The target was UPF0102 protein DDW31_08605, from Bacteria.

Target sequence: MKRGEKGEEQAVNHLLEQGCRIAERNWRSGRKGEIDIIAYDGEVLVFVEVKTRSRGSLGGPLEAVTAAKRKQLTRLATDYLYRTGLYGRVDCRFDVVGIMSAPGGVKLEHIRDAFRG

Starting minibinder sequence: QKMKKTEKEREEIVKAVEKGHKELLELGDNPNAYIYVTLYVDGDSVFEVEMDVFEANGQRFLSVFVALGDDDGNTYIPIDEDGEIDVDEVDNLQ

Backbone model:
Amino acid sequence: MKRGEKGEEQAVNHLLEQGCRIAERNWRSGRKGEIDIIAYDGEVLVFVEVKTRSRGSLGGPLEAVTAAKRKQLTRLATDYLYRTGLYGRVDCRFDVVGIMSAPGGVKLEHIRDAFRG
Amino acid sequence: QKMKKTEKEREEIVKAVEKGHKELLELGDNPNAYIYVTLYVDGDSVFEVEMDVFEANGQRFLSVFVALGDDDGNTYIPIDEDGEIDVDEVDNLQ
């Protein structure tokens, strides 16, 4: 399993442990891109970006999602909402799940409501 | 924020949308059909346009995606009962 796929599986397992329900994985919209995980946290629809990092960054939390990535994810989320008939009918948020490899194992950080779309 | 475009660029996008909409409706039975075109305006302006039709909550929509370099936008244009669209919705690309 490639590193990204293993990290995504860990993110899915974490979301399930938090009581979320997985709606989609790797949801793609034509040439516009892909959303890593779409999940429900209760009645809130959550669009999740999974990021993996090596140990040795300055001990910091997850890197901020770039402005370009925020714009892309917002457009993809809007596209999903339209195509599923949920636009204007569901509360949404954007989360980031970071997976960091370390000699002692894997650490996971979940930033809820990481940015507004 | 709306994608900036000249009047001539807007006109070419509208033409592509009108043509693509009609072609997509003629393809009616293929839910995965989409149209992708490249528009060259004034020599150096290259727009990429992607369109498809989908239905949600009993309402058909024409999805219009337009890109110019790193700038892009989407709009979702309702298709009425006669199969017509309001092409002025192209001005609402976001």

All structures and binding effects described here were computed, not measured.

## Variant 1: F54L/F65M

These swaps replaced two aromatic residues of the binder: Phe54 in strand 2, which lay against target Tyr82 and Arg83, and Phe65 in strand 3, which lay against target Lys32. The variant was predicted to bind far more weakly than the starting design, which remained the baseline. No reliable binding arrangement emerged. Flat rings may suit these long target side chains better than aliphatic groups do, although neither swap was tested alone.

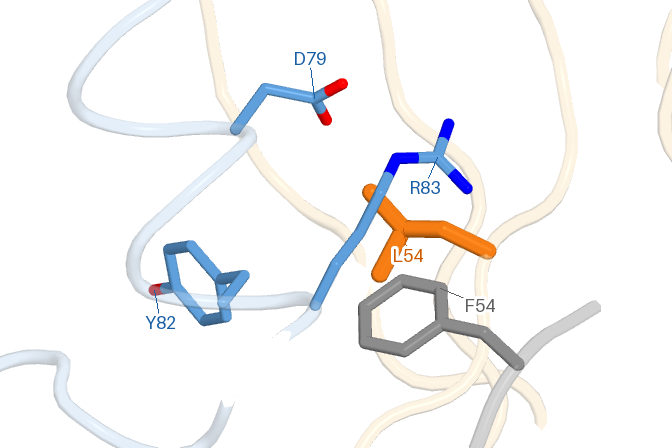
F54L near target Asp79, Tyr82 and Arg83, with the old side chain in gray, the new one in orange and target residues in blue. Only one of the repeated predictions is pictured each time, with dashes for its possible hydrogen bonds; the text follows the consensus of the predictions, so the two can differ.

## Variant 2: Y36E/E48W

Binder Tyr36 in strand 1 rested against target Arg31, which Glu48 in strand 2 only grazed. Computed binding was essentially unchanged, and the baseline stayed. Glu36 made no lasting target contact, while Trp48 settled against Arg31. One aromatic partner for the arginine may simply have replaced another.

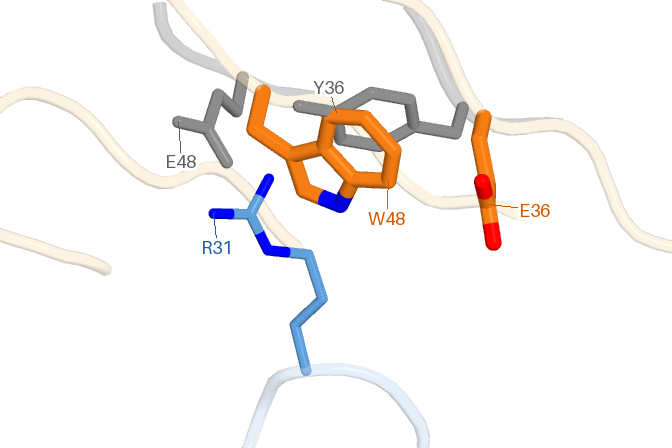
E48W and Y36E beside target Arg31.

## Variant 3: F54L/F65L/Y76F

This variant changed both binder phenylalanines again and removed the hydroxyl of Tyr76 in strand 4, a residue that hydrogen-bonded to target Asp79 and leaned on target Tyr82. It came out far behind in the prediction and was dropped. Its placement on the target was uncertain. Losing two rings and a hydrogen-bond donor together plausibly left too little to anchor it.

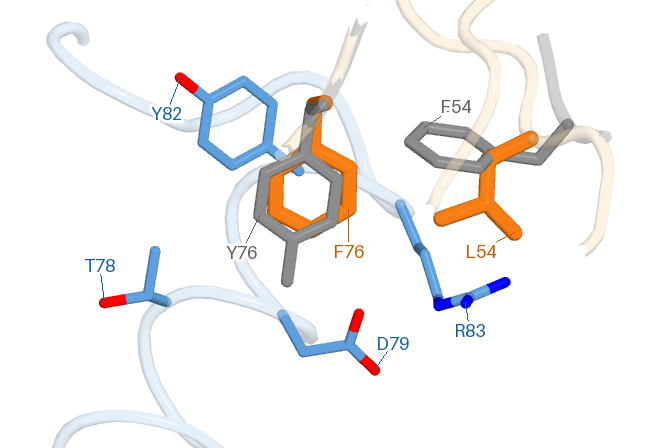
Y76F and F54L near target Thr78, Asp79, Tyr82 and Arg83, with the variant laid onto the baseline's pose.

## Variant 4: Y36M/Y76D

Two binder tyrosines were replaced: Tyr36, next to target Arg31, and Tyr76, next to target Asp79 and Tyr82. Computed binding went down sharply, and neither swap was kept. No dependable complex was obtained. An aspartate at position 76 would bring negative charge toward Asp79, a likely penalty on top of the loss of both rings.

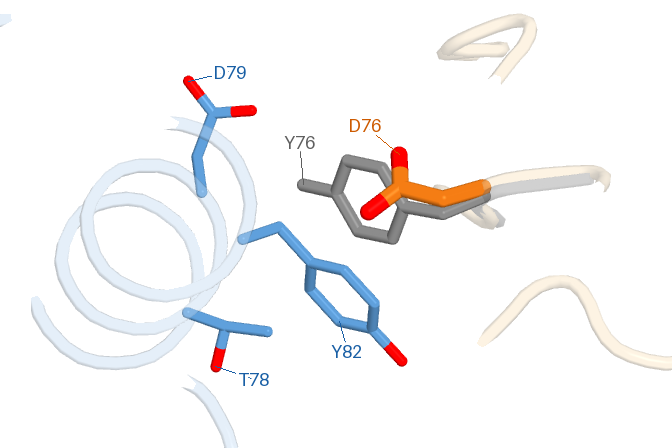
Y76D near target Thr78, Asp79 and Tyr82, with the variant overlaid on the baseline's pose.

## Variant 5: E50P/Y76R

Binder Glu50 in strand 2 lay along target Arg31, and Tyr76 contacted target Asp79 and Tyr82. The variant was predicted to bind much worse and was set aside. It found no well-defined position on the target. Proline lacks the backbone NH used in strand pairing and may have distorted the sheet, masking any attraction between binder Arg76 and target Asp79.

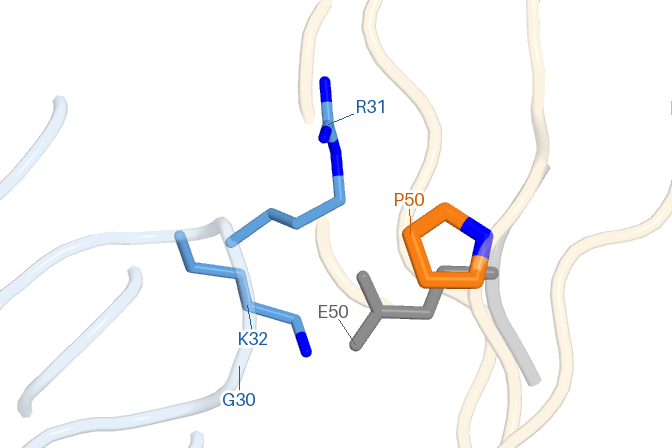
E50P near target Gly30, Arg31 and Lys32, with the variant overlaid on the baseline's pose.

## Variant 6: H21A/N57S/F65Y

Binder His21 in helix 1 had no lasting target contact, loop residue Asn57 touched target Gly85 and hydrogen-bonded to its backbone, and Phe65 lay against target Lys32. The variant was predicted to bind more tightly and became the baseline.

Ala21 stayed out of the interface, Ser57 only brushed target Gly85 and Arg89, and Tyr65 kept the Lys32 contact. Elsewhere, binder Asp72 and Gln94 gained backbone hydrogen bonds with target Arg75. These may have helped, but the improvement could not be assigned to any one swap.

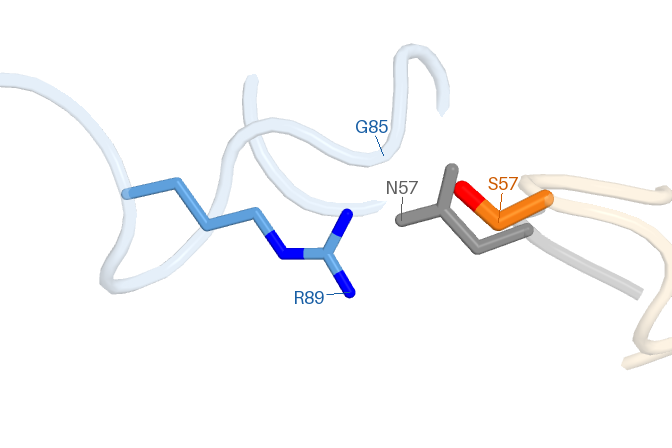
N57S near target Gly85 and Arg89.

## Variant 7: A56Y/D72Q/G73Q

Binder Ala56 in strand 2 sat at the fringe of target Tyr82, Arg83 and Gly85. In strand 4, Asp72 formed a salt bridge and a backbone hydrogen bond with target Arg75, which Gly73 grazed. Computed binding fell steeply, leaving the baseline in place.

Tyr56 reached target Thr84 and Gly85 and hydrogen-bonded to Arg89, but binder Phe54 lost Tyr82. Gln72 still hydrogen-bonded to Arg75, without the charge pairing; Gln73 made no lasting contact, and Gln94 lost its bond to Arg75. The new peripheral contacts apparently did not make up for the central ones lost.

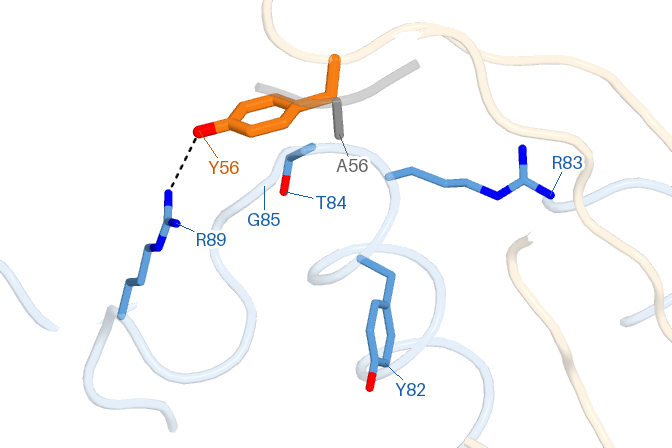
A56Y among target Tyr82, Arg83, Thr84, Gly85 and Arg89.

## Variant 8: F54A/Y65F/D72F

These swaps altered the binder's contacts with target Tyr82 and Arg83 (Phe54), Lys32 (Tyr65) and Arg75 (Asp72). The variant was predicted to bind far more weakly and was discarded. Its binding geometry could not be established. Phe65 had been tolerated in the starting design, so the missing ring at 54 and missing charge at 72 were the likelier causes.

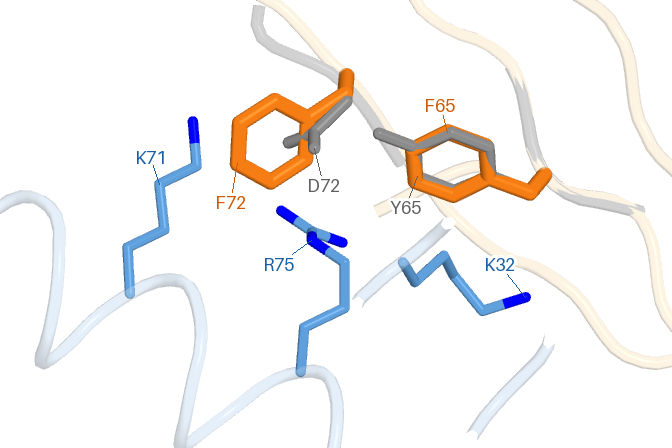
D72F and Y65F near target Lys32, Lys71 and Arg75, with the variant laid onto the baseline's pose.

## Variant 9: F54Y/Y76D

Binder Phe54 rested on target Tyr82 and Arg83, while Tyr76 touched Tyr82 and hydrogen-bonded to target Asp79. The variant came out behind in the prediction, so the baseline held. Tyr54 preserved both contacts of the phenylalanine, but Asp76 sat close to the like-charged Asp79. Repulsion in place of a hydrogen bond was the probable cost, consistent with variant 4.

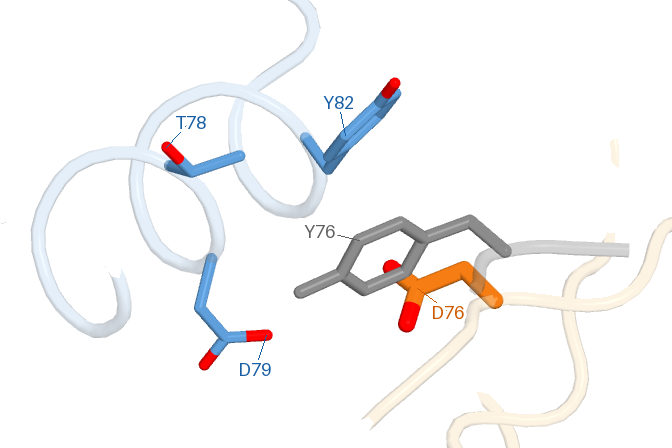
Y76D beside target Thr78, Asp79 and Tyr82.

## Variant 10: F54L/A56G

Both swaps shrank strand 2 side chains: Phe54, against target Tyr82 and Arg83, and Ala56, at the edge of the same patch. The variant was predicted to bind worse and was not retained. Leu54 contacted target Asp79 instead, Gly56 only skimmed Tyr82, and binder Ser63 lost its hydrogen bond to Arg83. Leucine may have filled the site less well, and glycine may have loosened the strand.

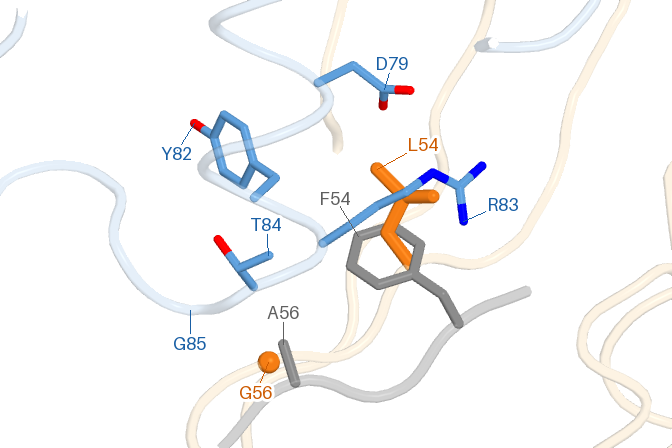
F54L and A56G near target Asp79, Tyr82, Arg83, Thr84 and Gly85.

## Variant 11: Y36E/N74Q

Binder Tyr36 lay against target Arg31, and Asn74 in strand 4 touched and hydrogen-bonded to target Arg75. Computed binding went down, and the baseline was unchanged. Glu36 formed a salt bridge with Arg31, while Gln74 touched Arg75 and target Lys32 and moved its hydrogen bond to the lysine. These reasonable-looking contacts did not clearly explain the decline. The longer side chain at 74 may have fitted poorly, or Tyr36 may have been missed with no Trp48 to replace it.

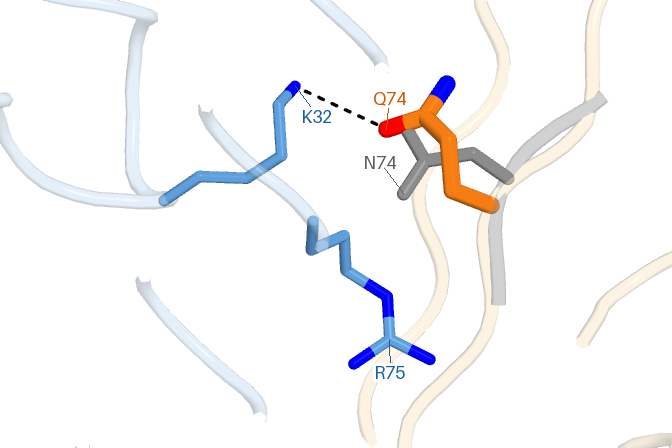
N74Q near target Lys32 and Arg75.

## Variant 12: A56G/S57M/D72T

Binder Ala56 and Ser57 made only glancing contacts around target Gly85, whereas Asp72 was paired with target Arg75. The variant fell far behind in the prediction and was dropped. No trustworthy arrangement was found. Threonine could not sustain the salt bridge, a plausible cause, although the other swaps may have contributed.

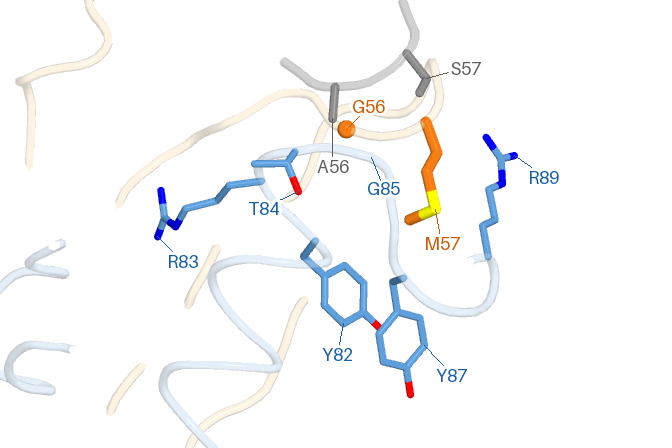
S57M and A56G near target Tyr82, Arg83, Thr84, Gly85, Tyr87 and Arg89, with the variant overlaid on the baseline's pose.

## Variant 13: Q94L

The binder's C-terminal residue, Gln94, made a backbone hydrogen bond with target Arg75. Computed binding stayed about level, and the swap was not adopted. Leu94 had only marginal contact with target Lys71 and Arg75. The terminal bond therefore seemed to matter little by itself.

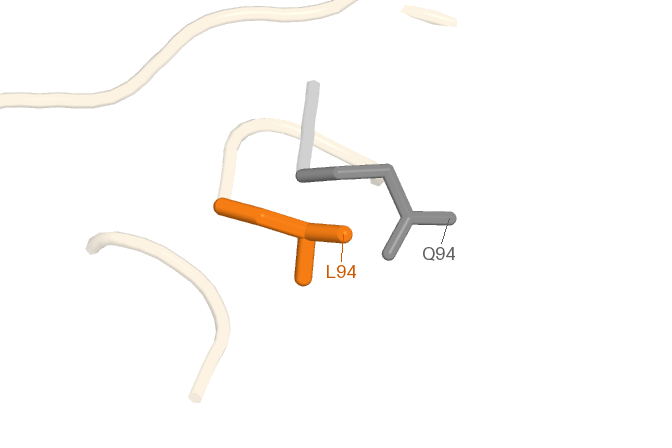
Q94L, with no target residue close enough to be drawn.

## Variant 14: N74S

This swap shortened binder Asn74, which touched and hydrogen-bonded to target Arg75. The variant was predicted to bind better and became the new baseline. Ser74 stayed against Arg75, though without the hydrogen bond in this model, and binder Tyr65 gained contact with target Arg31. A smaller polar residue may have let the sheet seat more closely, in keeping with the decline seen with Gln74 in variant 11.

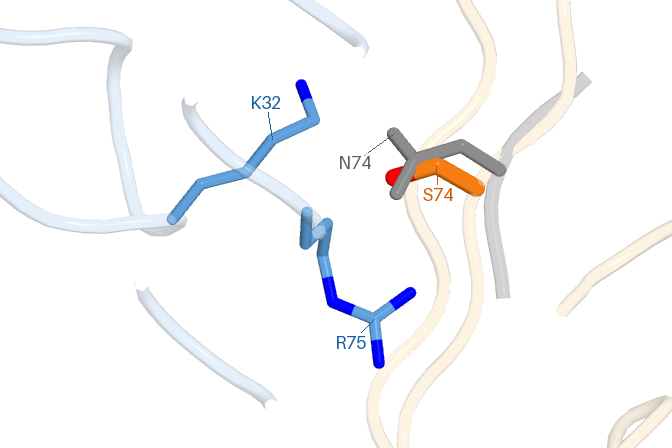
N74S near target Lys32 and Arg75.

## Variant 15: F54L/A56L

Leucines replaced binder Phe54, which lay on target Tyr82 and Arg83, and Ala56, which bordered those residues. The variant was predicted to bind much more weakly, and the baseline stood. Leu54 retained both contacts, and Leu56 reached target Tyr82, Gly85 and Tyr87, so lost contacts did not explain the result. It did fit a pattern: every variant with leucine at 54 or a bulky residue at 56 had come out behind in the prediction.

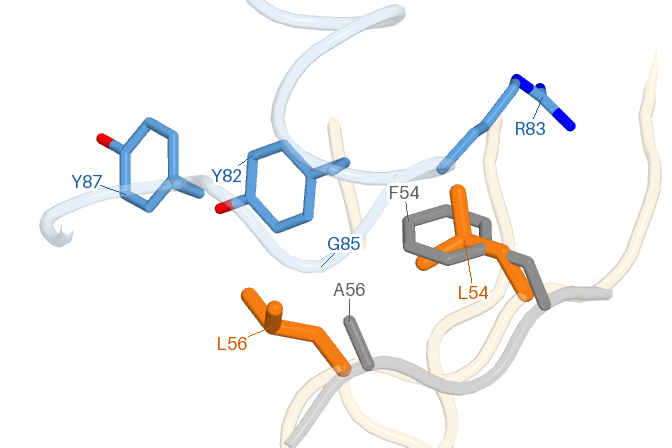
A56L and F54L near target Tyr82, Arg83, Gly85 and Tyr87, with the baseline binder laid onto the variant's pose.

## Variant 16: A67E/V87L

Neither binder Ala67 in strand 3 nor Val87 in helix 2 had a lasting contact with the target. Computed binding went up, and both swaps entered the baseline. Glu67 formed a salt bridge with target Arg31, Leu87 remained outside the interface, and Ser74 no longer lay as closely against target Arg75. The new charge pair was the likelier source of the gain, though an effect of Leu87 on the binder's fold could not be excluded.

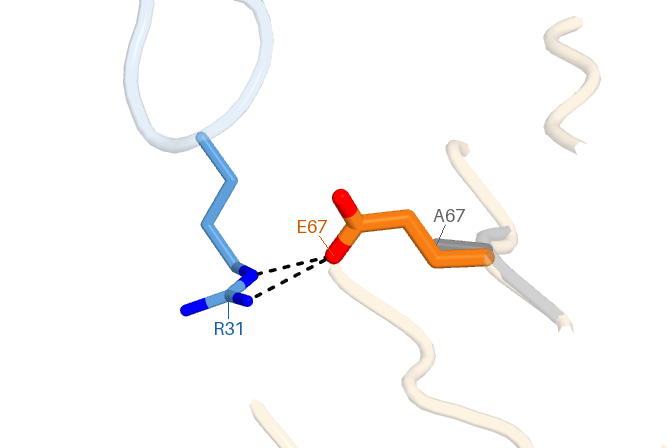
A67E beside target Arg31.

## Variant 17: D72A

In this baseline, binder Asp72 formed salt bridges with target Lys71 and Arg75, plus a backbone hydrogen bond with Arg75. The variant was predicted to bind more weakly and was not kept. Ala72 scarcely reached Arg75, and binder Ser74 and Gln94 lost their hydrogen bonds to it. This single swap suggested that the carboxylate both attracted the basic pair and held neighboring contacts in place, consistent with variants 7, 8 and 12.

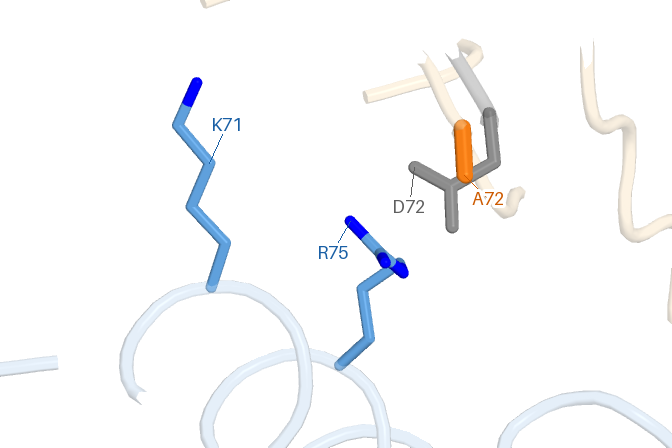
D72A near target Lys71 and Arg75.

## Final design and target preferences

The best design was variant 16, carrying H21A/N57S/F65Y/A67E/N74S/V87L. It was predicted to bind far more tightly than the starting design, with a confidently modelled interface.

Final sequence: QKMKKTEKEREEIVKAVEKGAKELLELGDNPNAYIYVTLYVDGDSVFEVEMDVFEASGQRFLSVYVELGDDDGSTYIPIDEDGEIDLDEVDNLQ

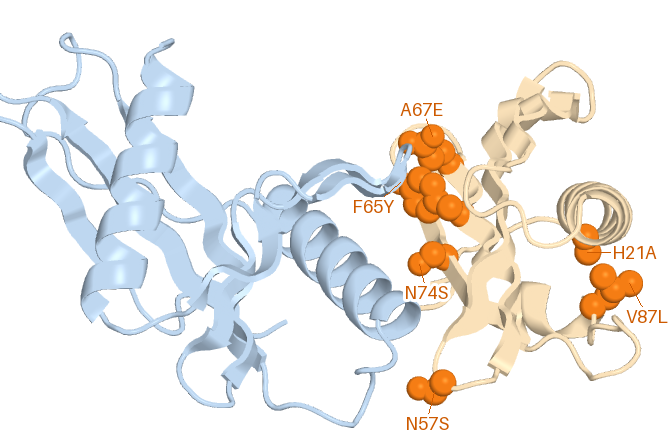
The final complex, with the target in pale blue, the binder in pale orange and side chains that differ from the start as orange spheres.

The predictions favored a binder sheet that met this largely basic surface with acidic and aromatic side chains. Target Arg31 was served by binder Glu48 and Glu67 through salt bridges, with Tyr36 and Glu50 alongside. Target Lys71 and Arg75 favored aspartates at 71 and especially 72, with a small polar serine at 74. Binder Asp52 and Ser63 supplied polar partners for target Arg83.

Aromatic rings were favored at three central positions: Phe54 against target Tyr82 and Arg83, Tyr65 against Arg31, Lys32 and Arg75, and Tyr76 against Tyr82, with a hydrogen bond to Asp79. Binder Phe61 also lay against Tyr82.

The predictions argued against removing the charge at 72, placing an acid at 76, replacing the rings at 54 and 65 with aliphatic side chains, putting proline at 50, or exchanging Ala56 for glycine or a bulky residue. Of these, only the charge at 72 was tested by a single swap; the rest were inferred from combined changes.